Side-chain replacements in a nanobody directed at 1,4-dihydroxy-2-naphthoyl-CoA hydrolase

The target was 1,4-dihydroxy-2-naphthoyl-CoA hydrolase from Oscillatoriales, modelled with this sequence: MTDLGYIYKRTIRFQDTDAAGVVYFANILAICHEAYEASLNQAGINLKSFFVNPDFAIPIVHASVDFRFPLFCGDQILIELNSEIINENSFKIQYEIGLDNSNQLIAEAITKHICINPKTRQRQPLPSAIIHWLEKA

The starting binder was a 118-residue nanobody (VHH): EVQLVESGGGLVQPGGSLTLSCAASGFTISKYAMAWYRQAPGKKRELVAGIFRNGITLYMDSVKGRFTISRDNAKNSVYLQMNSLRAEDTAVYYCAASKMIYSSKFYWGQGTLVTVSS

The site centred on target strands bearing Ile7, Leu78, Glu80 and Glu96, flanked by loops around Asp3 and Asn103. The binder's CDR2 covered target Ile7 and Leu78, its CDR3 lay along the two glutamates, and its framework met the Asn103 loop. Numbering is sequential along each chain and follows no antibody scheme. All structures and binding effects were computed and would need experimental confirmation. Each candidate was built on the best design so far, termed the incumbent.

1. The replacement p.Leu58Ser altered a CDR2 leucine that rested against target Leu78, Asp100 and Ser102. With serine, predicted binding weakened sharply, and the starting design was retained. No reliable binding arrangement emerged, possibly because a small polar side chain could not supply the leucine's nonpolar surface.

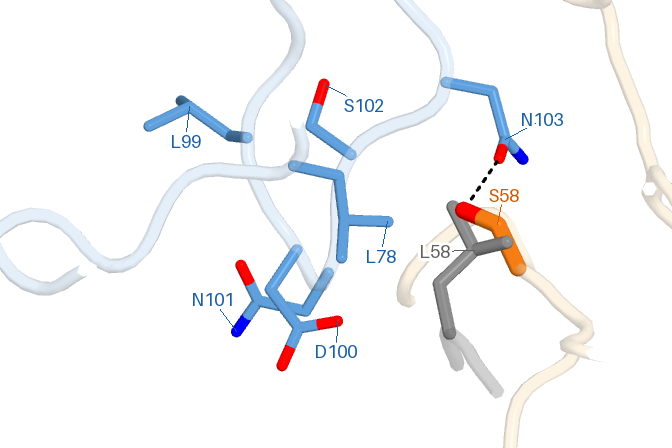
Binder p.Leu58Ser, with the old side chain in gray, the new one in orange, and target residues including Leu78, Asp100 and Ser102 in blue. Each close-up shows one of several predicted models, with close polar atoms joined by dashes; the text follows the consensus of the predictions, so the two can differ.

2. In p.Leu58Val, the same neighbour of target Leu78, Asp100 and Ser102 became valine. Given this replacement, the binder was expected to bind far worse, and it was set aside. The complex was again uncertain. Since valine is nonpolar but shorter, the position probably depended on leucine's reach and shape as well as its hydrophobicity.

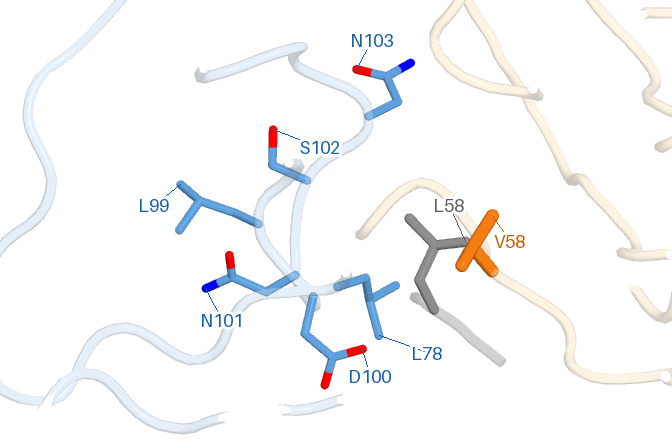
Binder p.Leu58Val beside target Leu78 and the Leu99 to Asn103 segment.

3. The replacement p.Ile101Met changed a CDR3 residue that made a backbone hydrogen bond to target Glu80. Against the incumbent, modelled binding was stronger, and this candidate took its place. Met101 kept the same bond and added no contact, so the contacts did not explain the gain.

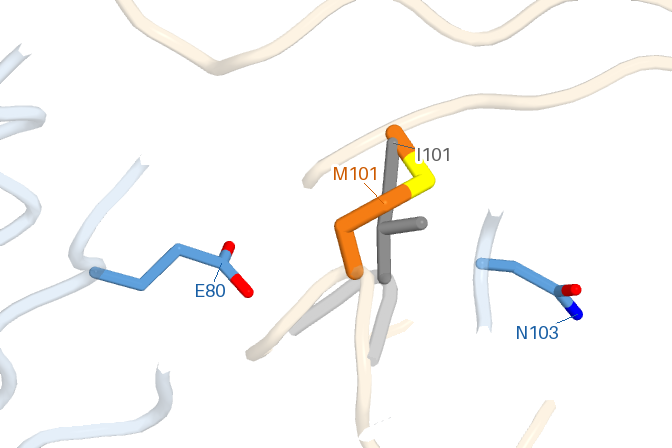
Binder p.Ile101Met with target Glu80 and Asn103.

4. In p.Asn54Tyr, a CDR2 asparagine touching target Ile7 became aromatic. The computed consequence was worse binding, and the incumbent stood. Tyr54 lay against target Asp3 and Tyr6 instead, while binder Tyr102 lost its packing and backbone hydrogen bond with target Glu80. In this background, the larger ring may have disturbed the seating of CDR3.

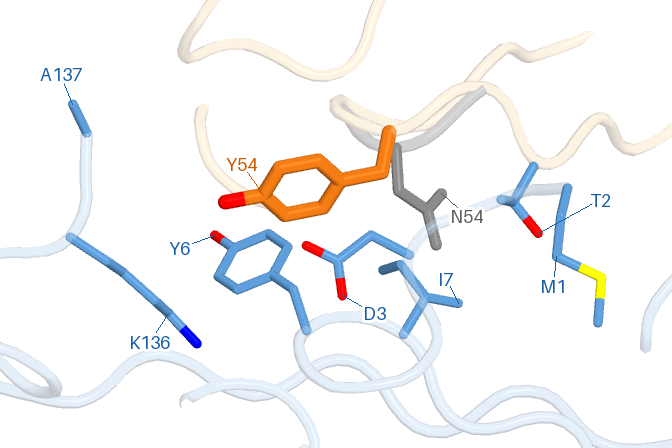
Binder p.Asn54Tyr near target Asp3, Tyr6 and Ile7.

5. The pair p.Asn54Asp/p.Ile56Tyr changed two CDR2 residues touching target Ile7, of which Ile56 also reached Lys9 and Leu78. With both, predicted binding fell steeply, and neither was kept. The binder could not be placed reliably. Either the new charge or the added bulk could have been responsible.

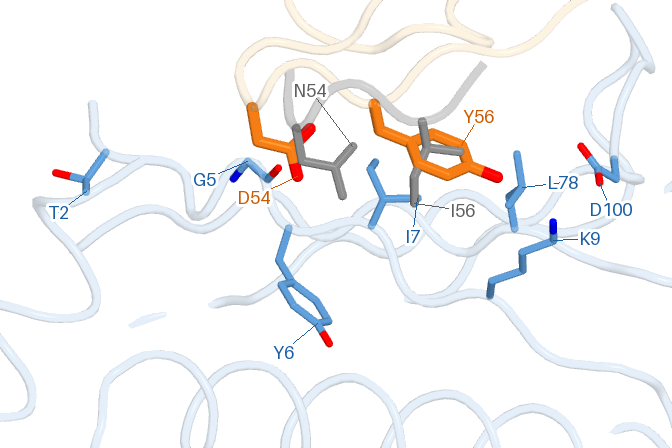
Binder p.Asn54Asp/p.Ile56Tyr with target Ile7, Lys9 and Leu78.

6. The candidate p.Phe52Tyr/p.Asn54Asp added a hydroxyl to the CDR2 ring lying on target Ile7, Leu78 and Glu80, and made the asparagine beside Ile7 acidic. Given these changes, the binder was expected to bind far worse, and the incumbent remained. No dependable complex was obtained. Asp54 was shared with the preceding candidate, which made it a suspect without isolating it.

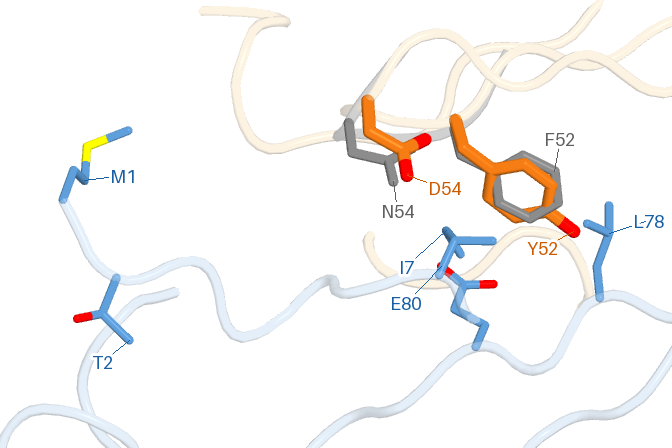
Binder p.Phe52Tyr/p.Asn54Asp with target Ile7, Leu78 and Glu80.

7. The replacement p.Ile56Asp put a carboxylate where isoleucine had contacted target Ile7, Lys9 and Leu78. Relative to the incumbent, modelled binding was weaker, and the candidate was dropped. Asp56 formed a salt bridge with target Lys9, and binder Arg53 and Met100 gained contacts around target Leu81. However, the isoleucine's packing disappeared, and binder Tyr102 lost hold of target Leu78 and Glu80. The ion pair apparently did not repay these losses.

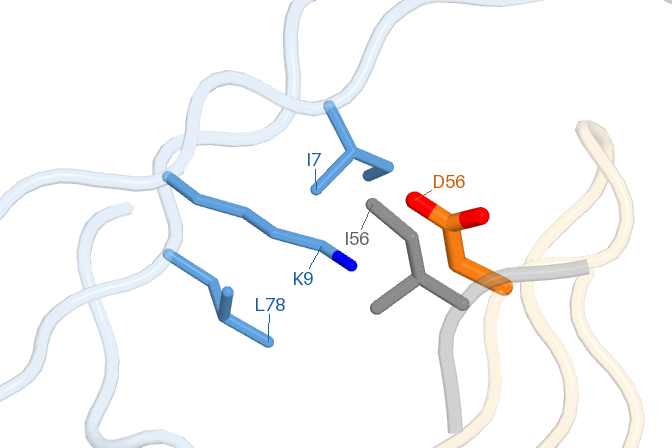
Binder p.Ile56Asp among target Ile7, Lys9 and Leu78.

8. In p.Tyr102Thr, threonine replaced a CDR3 tyrosine that contacted target Leu78, Glu80, Glu96 to Gly98, Asn103 and Leu105. That tyrosine also made a backbone hydrogen bond to Glu80 and bonded to the backbone of Leu99. The predicted consequence was much worse binding, so tyrosine stayed. No well-defined complex emerged, probably because threonine was too small to span this surface.

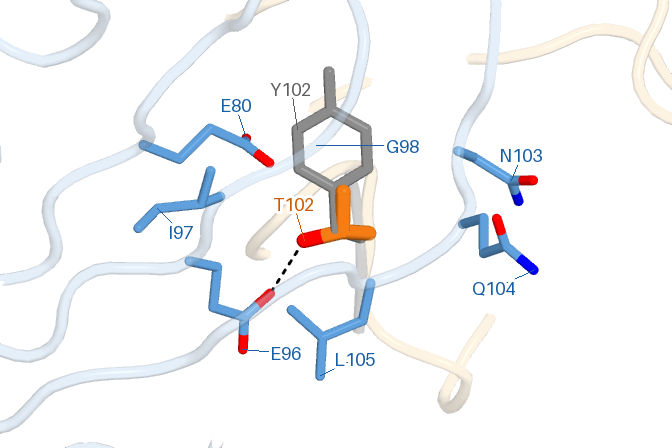
Binder p.Tyr102Thr with target Glu80, Glu96, Asn103 and Leu105.

9. The pair p.Ala33Gly/p.Tyr102Leu changed the same widely connected tyrosine and a CDR1 alanine that lacked any persistent target contact. With these replacements, computed binding weakened, and both were discarded. Leu102 still touched target Glu96, Ile97, Asn103 and Leu105, but lacked the tyrosine's hydrogen bonds and its reach to Leu78 and Glu80. Binder Tyr37, Leu47 and Ile56 also lost contacts, although Met100 gained target Gln94. Leucine seemed only a partial substitute for the ring, though Gly33 may have contributed.

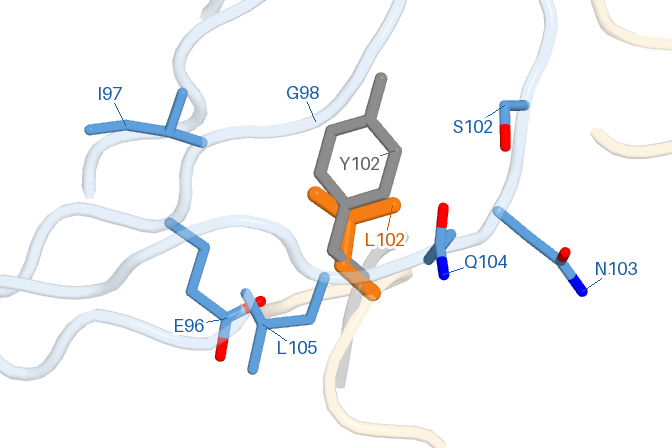
Binder p.Tyr102Leu with target Glu96, Ile97, Asn103 and Leu105.

10. The replacement p.Arg53Leu removed a CDR2 arginine that, in the incumbent, only grazed target Leu4, Gly5, Lys136 and Ala137. Given leucine, the binder was expected to bind far worse, and arginine was retained. Leu53 merely brushed target Asp3. These faint contacts did not explain so large a loss, but the arginine had formed a salt bridge with Asp3 in the starting design, suggesting that its charge mattered.

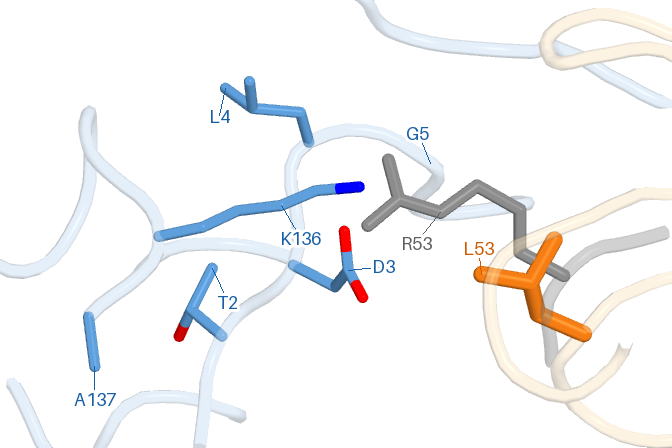
Binder p.Arg53Leu near target Asp3, Leu4, Gly5, Lys136 and Ala137.

11. In p.Tyr102Asn, a small amide replaced the ring that stretched from target Leu78 and Glu80 to Leu105. Compared with the incumbent, predicted binding was far weaker, and the candidate was rejected. Its position on the target was unresolved. As with threonine, hydrogen-bonding capacity seemed insufficient without a broad packing surface.

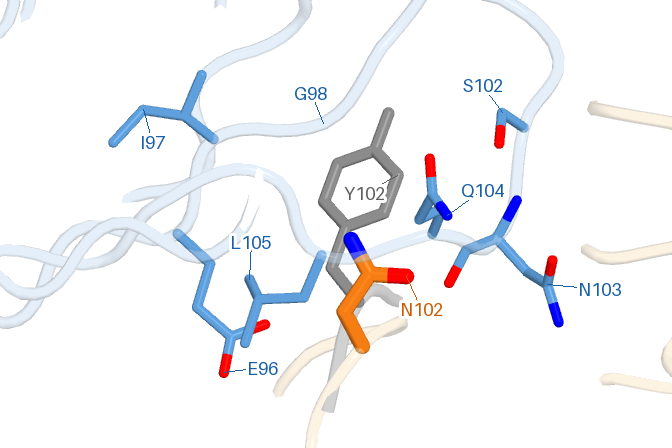
Binder p.Tyr102Asn with target Glu96, Gly98, Asn103 and Leu105.

12. The replacement p.Ser103Arg put a long, positive side chain in place of a CDR3 serine in light contact with target Glu96. The modelled consequence was worse binding, and serine stayed. Arg103 formed a salt bridge with target Glu108 but also approached target Arg68, whose like charge may have outweighed that attraction.

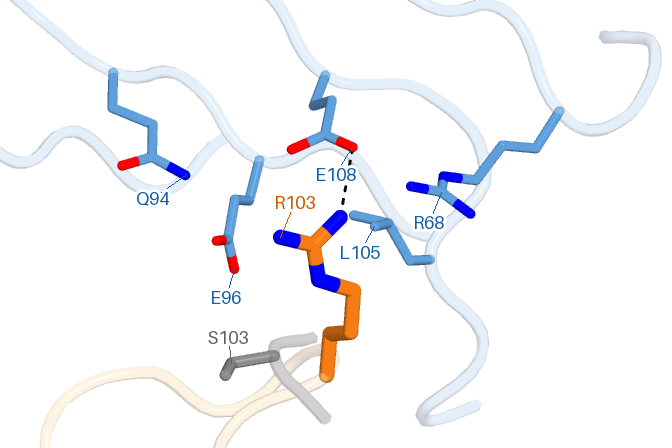
Binder p.Ser103Arg with target Arg68, Glu96 and Glu108.

13. In p.Ile56Leu, the isoleucine against target Ile7, Lys9 and Leu78 became its isomer. With leucine, predicted binding held about steady, and the incumbent was kept. Leu56 contacted only target Ile7. Set beside the aspartate result, this suggested that nonpolar character mattered more here than exact branching.

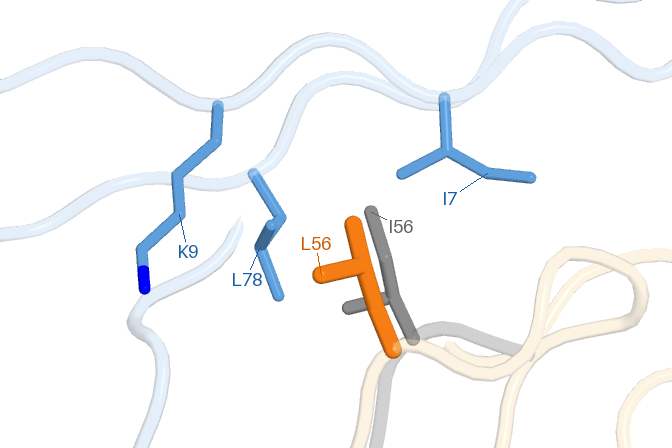
Binder p.Ile56Leu beside target Ile7, Lys9 and Leu78.

14. The replacement p.Phe52Tyr, now alone, added a hydroxyl to the ring on target Ile7, Leu78 and Glu80. Given this change, the binder was expected to bind better, and it became the incumbent, retaining Met101. Tyr52 kept the same partners while the binder shifted. Binder Leu47 gained a backbone hydrogen bond to target Asn103, and binder Arg53 and Asn54 reached target Tyr6 and Leu4, respectively. Binder Tyr37 lost its bond to Asn103, and Leu47 and Ile56 gave up some packing. The gain may have come from this reseating. It also implicated Asp54, alone or in combination, in the sixth candidate's decline.

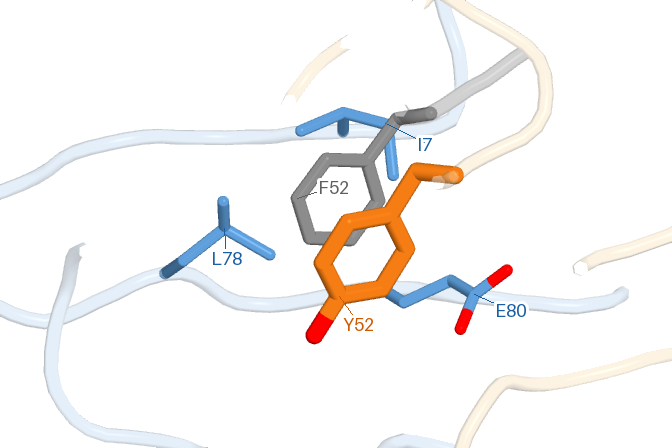
Binder p.Phe52Tyr against target Ile7, Leu78 and Glu80.

15. The pair p.Asn54Tyr/p.Phe106Lys changed the asparagine now touching target Leu4 and Ile7, and a CDR3 phenylalanine with no lasting target contact. Against the incumbent, computed binding was stronger, and both were adopted. Tyr54 lay on target Asp3 and Leu4, Lys106 found no steady partner, and binder Tyr102 lost contact with target Gln104. Since Tyr54 had been unfavorable earlier, the gain could have reflected the Tyr52 background, Lys106, or both.

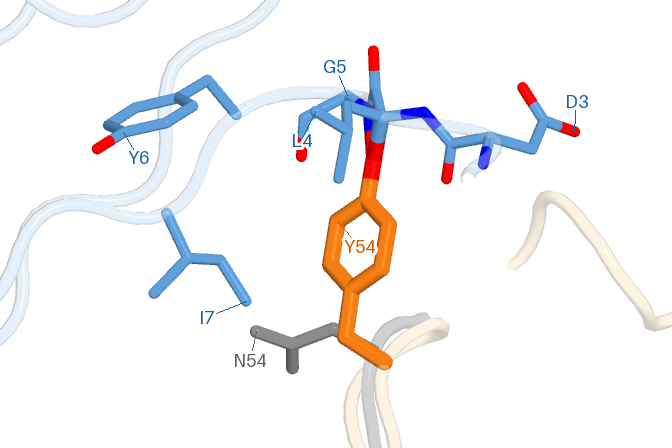
Binder p.Asn54Tyr with target Asp3 to Ile7.

The best design overall carried p.Phe52Tyr/p.Asn54Tyr/p.Ile101Met/p.Phe106Lys. It was predicted to bind far better than the starting nanobody, through a confidently modelled interface.

Its sequence was: EVQLVESGGGLVQPGGSLTLSCAASGFTISKYAMAWYRQAPGKKRELVAGIYRYGITLYMDSVKGRFTISRDNAKNSVYLQMNSLRAEDTAVYYCAASKMMYSSKKYWGQGTLVTVSS

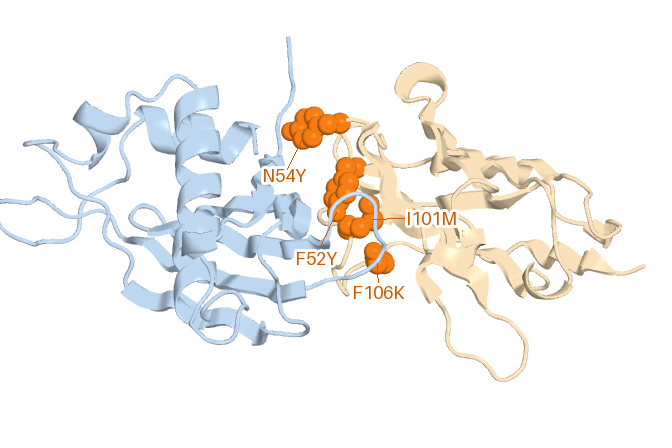
The final complex, with the target in pale blue, the binder in pale orange, and side chains differing from the start as orange spheres.

Taken together, the predictions favored a binder whose CDR2 covered target Ile7 and Leu78 with tyrosine at 52 and an aliphatic residue at 56, either isoleucine or leucine. They favored leucine at 58, beside the target's Asn101 to Asn103 loop, and arginine at 53, within reach of target Asp3. In CDR3, Met100 packed across the target strands, and residues 101 to 103 made backbone hydrogen bonds to target Glu80 or Glu96. Methionine was preferred at 101, and tyrosine at 102 outperformed every candidate that replaced it. Tyrosine at 54 was favored only in the company of Tyr52 and Lys106.

The predictions disfavored shorter side chains at binder position 58, small polar ones at 102, leucine at 53 and aspartate at 56. Aspartate at 54, tested only in pairs, was probably also best avoided, and arginine at 103 fared worse than serine. New salt bridges brought no predicted benefit where they came with lost packing or a nearby like charge.